Mutating a nanobody against RsfS

The ribosomal silencing factor RsfS from Bacteroidota posed a problem of mixed chemistry. Its binding site set leucines and aromatic rings beside acidic side chains, so a nanobody had to cover greasy surface without stranding charges away from water. None of these binders was made or tested, and all structures and binding outcomes were computed.

Target sequence: MNKTQVSAPGKLDRIIIDCIQEKKGADIVQINLSNIDNSVCEFFIIAHGDSSTQVKAIAAHIEDYLRKQHKIRPLHTEGYENAQWVLLDYNSIVVHIFQQETREYYKLEELWADAELEKISETGREEF

Starting nanobody: QVQLVESGGGMVQPGGSLRLSCAASGFRFFTFAMSWVRRAPGKGPEWVSYIDFIFGRIIYADSVKGRFTISRDNAKNTLYLQMNSLKPEDTALYYCARHGLGDPSEPAYWGQGTQVTVSS

Computed backbone of the complex, before any changes:
Amino acid sequence: MNKTQVSAPGKLDRIIIDCIQEKKGADIVQINLSNIDNSVCEFFIIAHGDSSTQVKAIAAHIEDYLRKQHKIRPLHTEGYENAQWVLLDYNSIVVHIFQQETREYYKLEELWADAELEKISETGREEF
Amino acid sequence: QVQLVESGGGMVQPGGSLRLSCAASGFRFFTFAMSWVRRAPGKGPEWVSYIDFIFGRIIYADSVKGRFTISRDNAKNTLYLQMNSLKPEDTALYYCARHGLGDPSEPAYWGQGTQVTVSS
């Protein structure tokens, strides 16, 4: 029997979510942007850590794992210096890792869930 | 590196129109909230309009509501401001600005600005 694949990556979003869970990232939210006009990516993935140290650990783990295991590098990263909010841009997926207090202070989920969100379909949150 | 280059300014009579453009490079344009900010002679910066990076949410300063329209073309990495029914008090240097992380209410990067002059 011929085996055609030694290793195949799962979907990028699943790999990222698994990395977040491995480092105990909390309240993981995936937003499907495929139906939003003027969007050029498929998903946002949002999570938080309890401290800047944990936020850095989550974000660094995502980067290290994708680079080493899948040879995937982000197009852009931002926010590592103080790690209150780290952004990792993987083209089709943009990852947002917040410190918990920063997530609550900026209320970005309320901005995403206010009147404009009622006009834009959210495809849901996935619980793992 | 982040670059923002504004264009489209000029002189126009009251009641006229102008369309400003801002060409963005050095970052994933659609990911970030963008603003137009203006600085009138002898005054500090005044926020004009905001478009957020997730839902295209749009907010205007009261002084320009109904006259100005912000838009973005994420495929072309370009931000626009359509200015109609211009008044002399709209005279200012207009900046394109990208918001940063950590304080989304204050822009992190600015362009050089484009001058708008409204006079008869």
């Amino acid at each position: 029997m011929n085996k055609t694949q030694v290793s195949a990556p799962g979907k990028l979003d699943r790999i990222i979510i698994d990395c977040i869970q491995e480092k105990k990232g909390a309240d993981i939210v995936q937003i499907n942007l495929s139906n939003i006009d003027n969007s050029v990516c498929e998903f946002f993935i949002i999570a938080h850590g309890d401290s800047s140290t944990q936020v850095k650990a989550i974000a660094a783990h995502i980067e290290d794992y994708l680079r080493k295991q899948h040879k995937i590098r982000p197009l852009h990263t931002e926010g590592y210096e103080n790690a209150q909010w780290v952004l990792l841009d993987y083209n089709s997926i943009v990852v947002h890792i917040f410190q918990q207090e920063t997530r609550e202070y900026y209320k970005l989920e309320e901005l995403w869930a206010d009147a404009e969100l009622e006009k834009i379909s959210e495809t849901g949150r996935e619980e793992f | 590196q982040v670059q923002l280059v504004e264009s489209g300014g000029g002189m126009v009579q009251p009641g006229g129109s102008l369309r400003l453009s801002c060409a963005a490079s050095g970052f994933r344009f659609f990911t970030f909230a963008m603003s137009w900010v203006r600085r009138a002679p002898g005054k500090g910066p005044e926020w004009v309009s905001y478009i957020d990076f997730i839902f295209g949410r749009i907010i205007y300063a009261d002084s320009v509501k109904g006259r100005f329209t912000i838009s973005r073309d994420n495929a072309k990495n370009t931000l626009y401001l359509q200015m109609n029914s211009l008044k002399p008090e709209d005279t200012a240097l207009y900046y394109c600005a990208r918001h940063g992380l950590g304080d989304p209410s204050e822009p992190a990067y600015w362009g050089q600005g484009t001058q708008v002059t409204v006079s008869s």

Numbering runs sequentially along each chain, and every mutation is in the binder. At the start, its CDR1 loop lay across the target's strands and paired with target D89. CDR2 reached target F44 and L111, while CDR3 met target E78, W85 and L87.

Trial 1 was F53M/G100K. In CDR2, F53 had rested on target F44, while G100 in CDR3 grazed target E78. The predicted verdict was roughly neutral, so the starting design stayed. The binder shifted, placing M53 against target L108 and pulling its I54 off target F44, while K100 only brushed target E81. Hydrophobic contacts seemed to have been traded without net benefit.

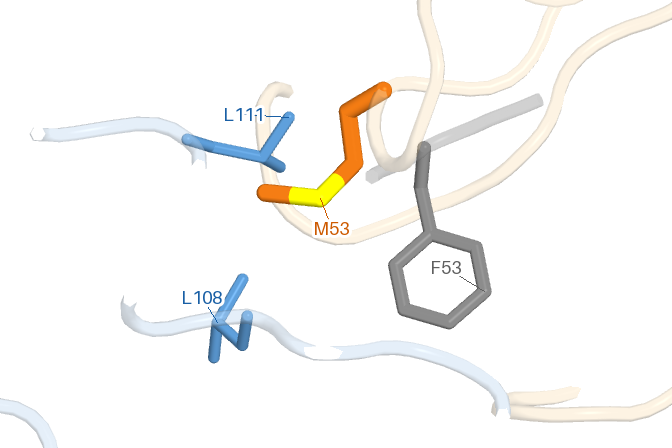
F53M near target L108 and L111, with the old binder laid onto the new pose, the old side chain gray, the new one orange and target residues blue. The close-ups each come from a single predicted structure, whose polar contacts are dashed; the text follows the consensus of the predictions, so the two can differ.

Trial 2 was F30R/L101F/G102Y. In CDR1, F30 had touched target V40 and C41. In CDR3, L101 covered target E78, W85 and L87, and G102 skimmed target W85 and Y106. With these mutations, the binder was predicted to underperform the best design so far. It could not be placed reliably, perhaps because a charge had entered a nonpolar patch or the new rings crowded CDR3.

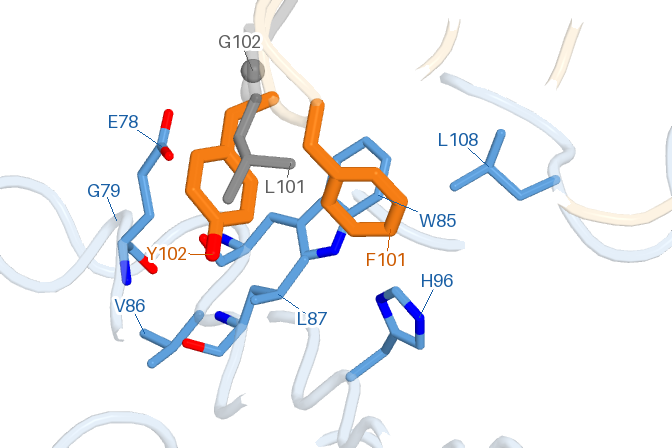
L101F/G102Y laid onto the earlier pose, near target E78, W85 and L87.

Trial 3, F55G/D103N, changed a CDR2 ring with no steady contact and a CDR3 aspartate that grazed target Y106. Swapped in, the pair impaired predicted binding. The pose was uncertain, and the old contacts did not explain the loss.

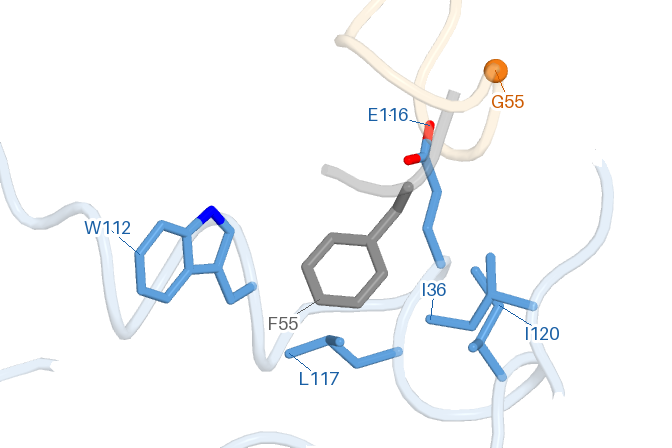
F55G laid onto the earlier pose, near target I36 and W112.

Trial 4 was F53A/I54Y/F55R, all in CDR2, where F53 and I54 had shared target F44 and F55 lacked a partner. The prediction flagged a loss of affinity. No dependable pose emerged, though disturbed packing around target F44 was a plausible cause.

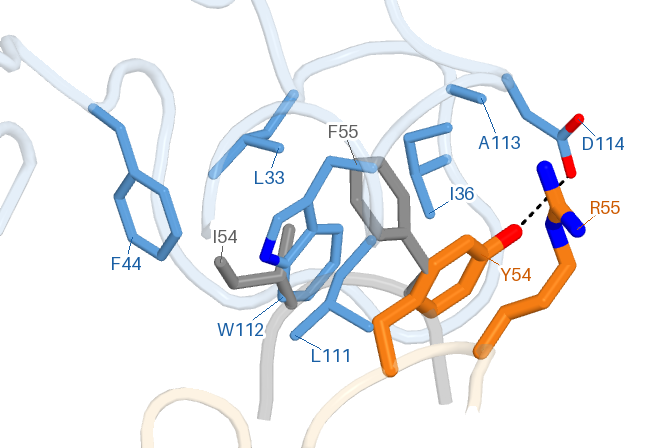
I54Y/F55R near target F44, L111, W112 and D114.

Trial 5 was R28K/R57L. In CDR1, R28 had touched target L75, formed a salt bridge with target D89 and hydrogen-bonded to target N91. In CDR2, R57 leaned on target L111. Relative to the best design so far, the modelled interaction was weaker. The new contacts were unclear, but lysine may have been unable to reproduce arginine's spread of hydrogen bonds.

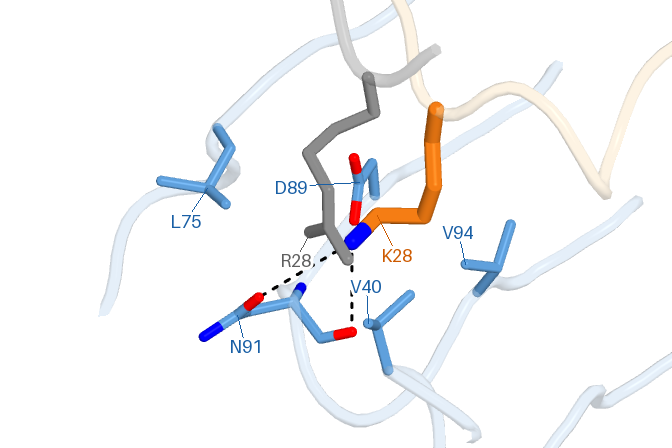
R28K near target L75, D89 and N91.

Trial 6, I54F/F55K, replaced the isoleucine on target F44 and its unengaged neighbor. The computed stability of the complex was about unchanged, and neither mutation was kept. In a shifted pose, F54 met target L111 and K55 brushed target E110 and L111. Binder F30 gained target W112 but lost C41, and F53 exchanged target F44 for L108, so gains and losses may have cancelled.

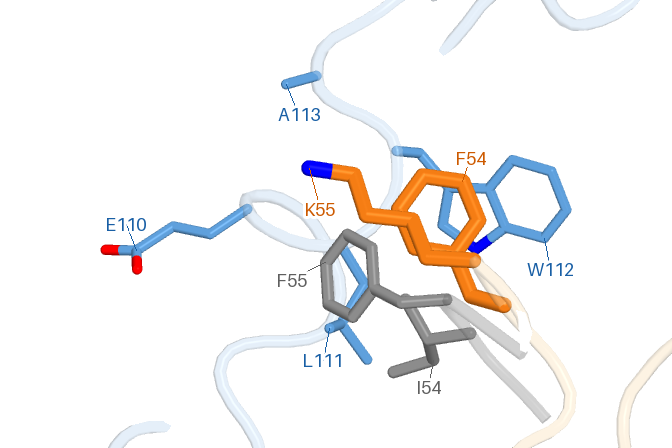
I54F/F55K near target E110, L111 and W112, with the old binder laid onto the new pose.

Trial 7, F53W/I54K, altered both residues lying against target F44. The predicted verdict was unfavorable. There was no trustworthy pose, but a larger ring and a charged amine may have fitted this oily patch poorly.

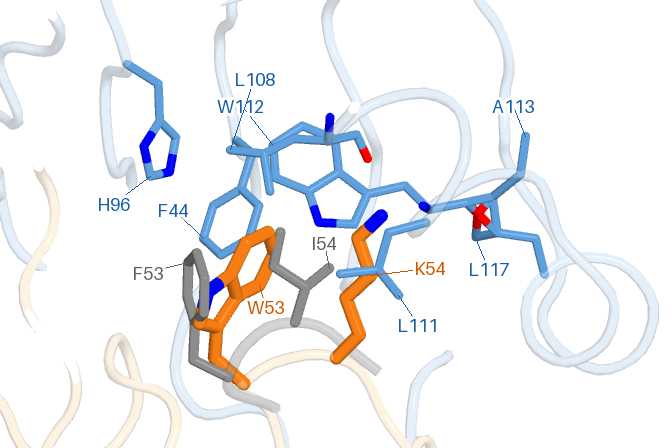
F53W/I54K laid onto the earlier pose, near target F44, L108 and W112.

Trial 8 was F30I/F55M/I58R. F30 had contacted target V40 and C41, while the two CDR2 residues had no regular partners. This binder was expected to underperform the best design so far. Its placement was unresolved, leaving the loss of the flat F30 ring as one possible reason.

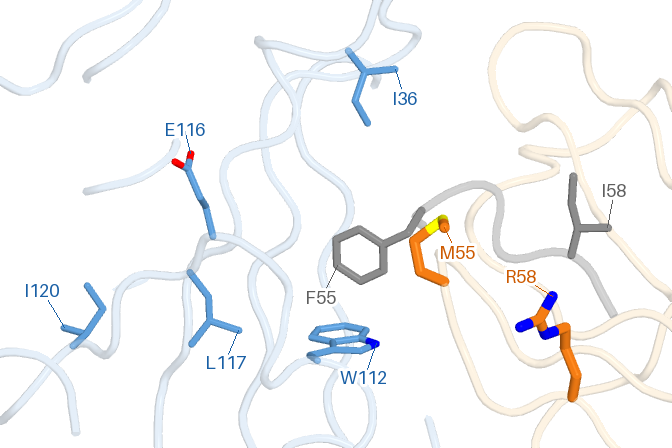
F55M/I58R near target I36, W112 and E116.

Trial 9, F30W/L101Y, enlarged the ring beside target V40 and C41 and the leucine over target E78, W85 and L87. The swap impaired modelled binding. No clear arrangement was found, and either side chain may have outgrown its space.

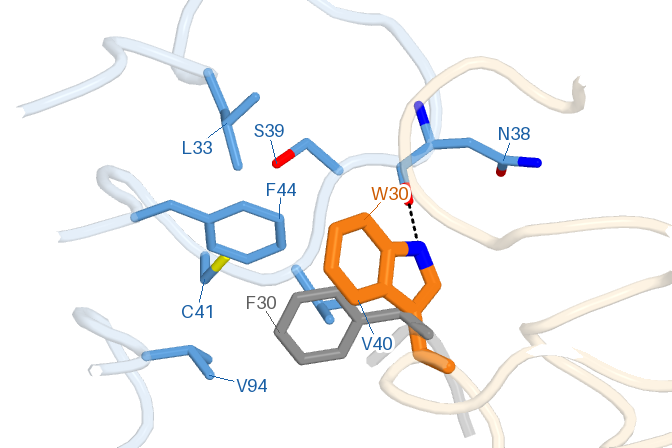
F30W near target V40, C41 and F44.

Trial 10, R28K/I54V, changed the arginine holding target D89 and N91 and shortened the isoleucine on target F44. It was flagged for a predicted affinity loss. The pose was again doubtful. A second setback involving R28K suggested that arginine mattered, although that mutation was never tried alone.

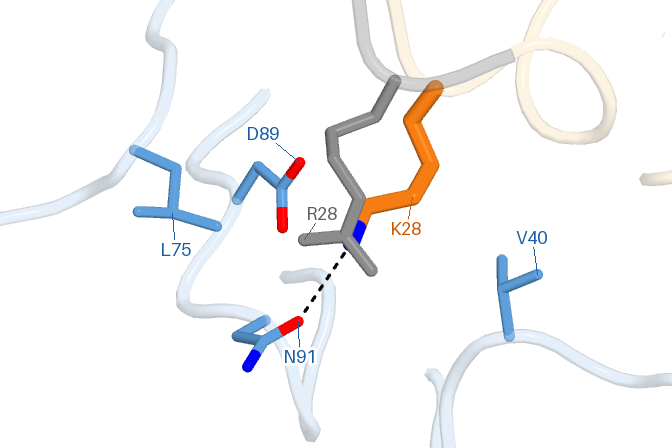
R28K near target V40, D89 and N91.

Trial 11 was F55L/L101F/D103W. F55 had lacked a lasting contact, L101 sat on target E78, W85 and L87, and D103 skimmed target Y106. The computed interaction was weaker than in the best design so far. New contacts could not be assigned, but every variant with a ring at binder position 101 had lost ground, hinting at limited room.

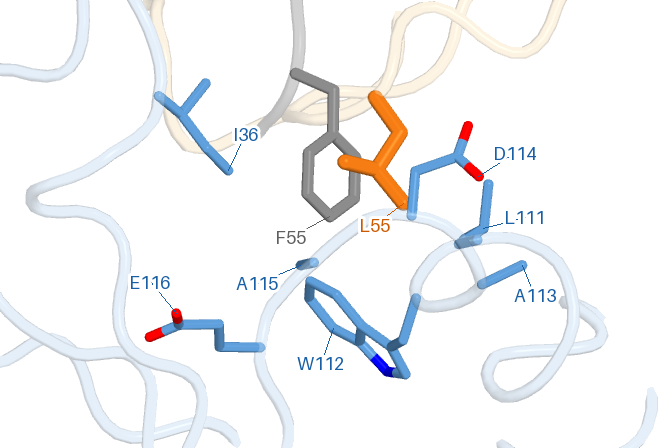
F55L near target I36, L111 and W112.

Trial 12 was F32N/I54W/L101K. In CDR1, F32 had lain against target H76 and E78, while I54 met target F44 and L101 covered the patch around target W85. The combination destabilized the modelled complex. Its geometry was uncertain, though polar residues at 32 and 101 may have sacrificed hydrophobic packing.

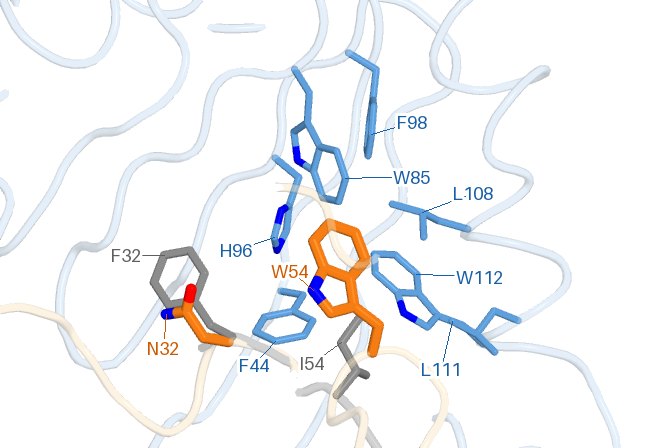
I54W/F32N laid onto the earlier pose, near target F44, W85 and W112.

Trial 13 was T31L/R57N/G102M. In CDR1, T31 had touched target L87 and V94, while R57 rested on target L111 and G102 hardly reached target W85 and Y106. This binder was predicted to outperform the starting design and became the best design so far. L31 kept the threonine's partners and added target D89, and M102 spread over target E78, W85 and L87. N57 made no steady contact. Fuller hydrophobic coverage of the strands probably outweighed the losses, which included the salt bridge from binder R98 to target E78.

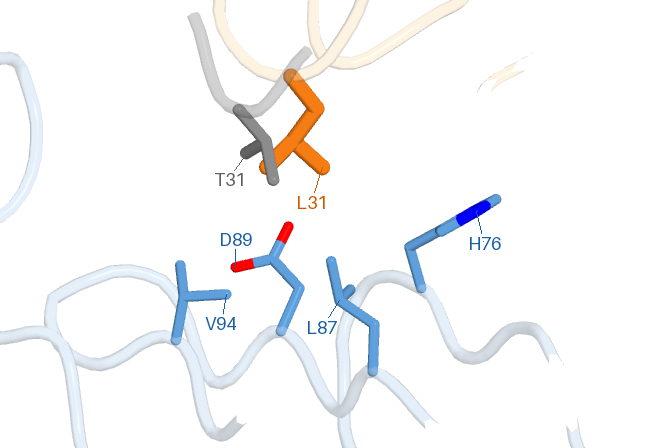
T31L near target L87, D89 and V94.

Trial 14 was F29I/F55R/N57K. Neither F29 in CDR1 nor N57 engaged the target, but F55 by now lay against target W85, Y106, L108 and L111. Swapped in, the trio boosted predicted binding and was carried forward. R55 retained only target Y106, and I29 and K57 found no steady partners. The benefit may have been indirect, since binder G26 and F27 picked up target H76, and R28 gained a hydrogen bond to the backbone of target V40.

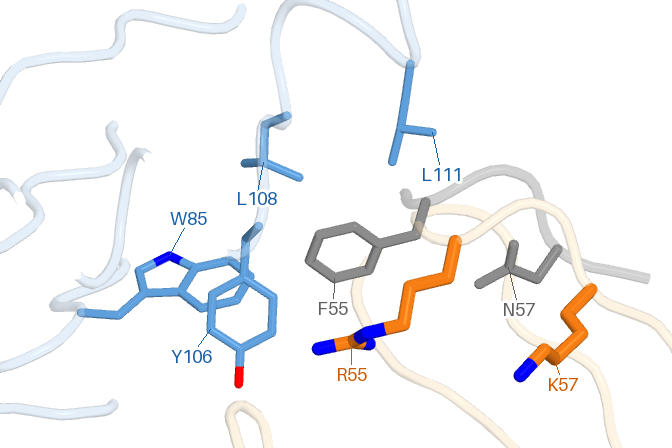
F55R/N57K near target W85, Y106, L108 and L111.

Trial 15 was R55K/K57R/M102A. R55 had touched target Y106, and K57 was unengaged. M102 lay along target Q84, W85 and Y106, with its backbone hydrogen-bonded to that tyrosine. The prediction pointed to lower affinity, and the set was dropped. K55 reached target L111 and W112, and R57 stayed free. A102 kept the backbone bond but lost the side-chain packing, a likely source of the decline.

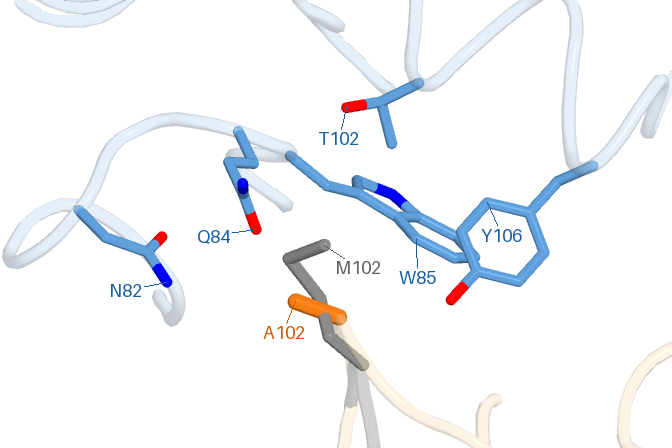
M102A near target Q84, W85 and Y106.

Trial 16 was F53M/I54F. At this stage, F53 touched target W112 and I54 touched target L108. Relative to the best design so far, the predicted interaction was stronger, and both mutations were kept. M53 only grazed target W85, but F54 nestled among target F44, L108, L111 and W112. Binder R55 gained target W112 and a hydrogen bond to the backbone of target L111. Moving the ring along by one position apparently filled this hydrophobic patch better. Each mutation had earlier appeared in a neutral pair, so context seemed to matter.

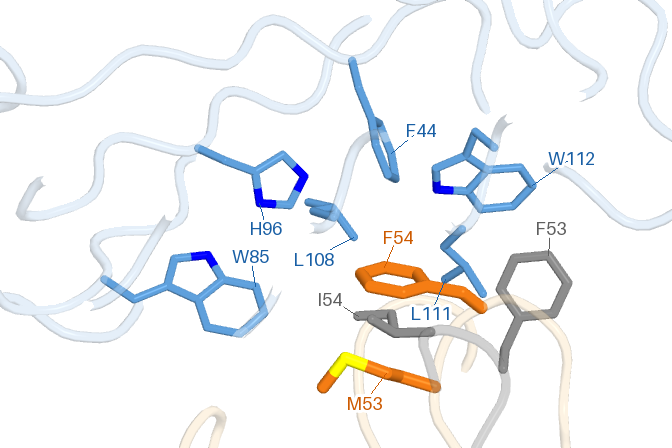
I54F/F53M near target F44, W85, L108, L111 and W112.

Trial 17 was F54M/R55W/M102A. F54 had occupied that patch, R55 held target L111 and W112 and formed a salt bridge with target D114, and M102 covered target Q84, W85, T102 and Y106. The outcome was a less stable predicted complex, which was set aside. M54 kept only target F44 and W112. W55 touched target L33, I36 and W112 without the arginine's polar bonds, and A102 scarcely reached the target. Any of these losses could have contributed.

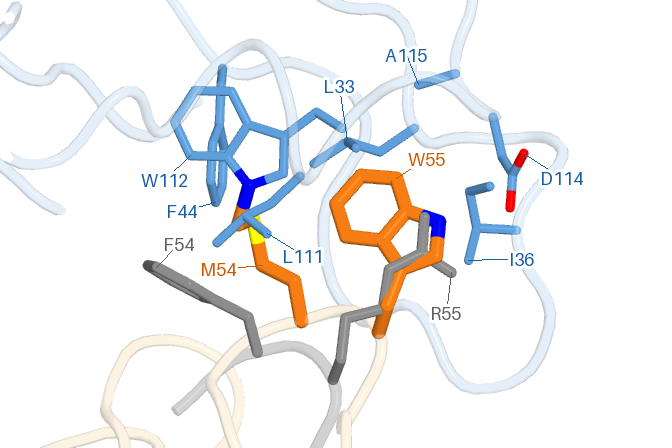
F54M/R55W near target I36, F44, W112 and D114.

Trial 18 was F30I/R55D/L101I. F30 had spanned target S39, V40, F44 and W112, R55 paired with target D114, and L101 covered target E78, W85 and L87. This binder was predicted to fall far below the best design so far. I101 kept the same partners, but I30 merely brushed target V40 and D55 lost its hold. Removing the ring and putting an acid near target D114 were both likely costs.

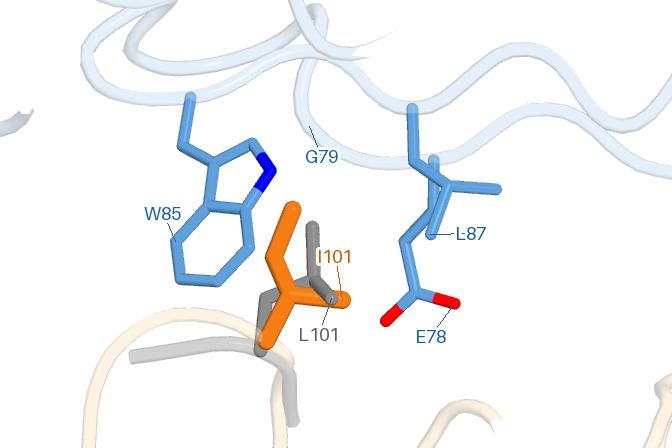
L101I near target E78, W85 and L87.

The best design overall came from trial 16. It carried F29I/T31L/F53M/I54F/F55R/R57K/G102M and was predicted to bind far better than the start, with a confidently modelled interface.

Final nanobody: QVQLVESGGGMVQPGGSLRLSCAASGFRIFLFAMSWVRRAPGKGPEWVSYIDMFRGKIIYADSVKGRFTISRDNAKNTLYLQMNSLKPEDTALYYCARHGLMDPSEPAYWGQGTQVTVSS

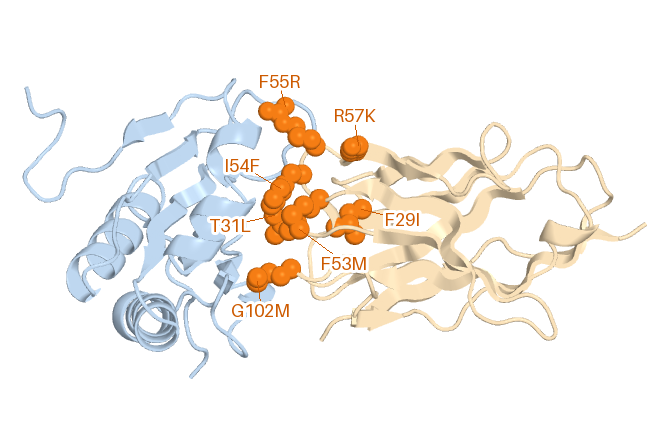
The final complex, with the target pale blue, the binder pale orange and side chains that differ from the start as orange spheres.

The predictions favored broad hydrophobic coverage of RsfS, although no mutation was tried alone. Phenylalanines at binder positions 30 and 54 shared target F44 and W112, and another at 32 covered target H76 and E78. Leucines at 31 and 101 suited the strands around target L87, while a long, flexible methionine at 102 reached target W85 and Y106. Binder arginines answered the acids, pairing R28 with target D89, R55 with target D114 and R98 once more with target E78.

The combinations to avoid were those that replaced the binder's R28 or F30, put a ring or charge at 101, trimmed 102 to alanine or made 55 acidic. In these models, the site preferred nonpolar side chains sized to each patch, with arginines beside its negative charges.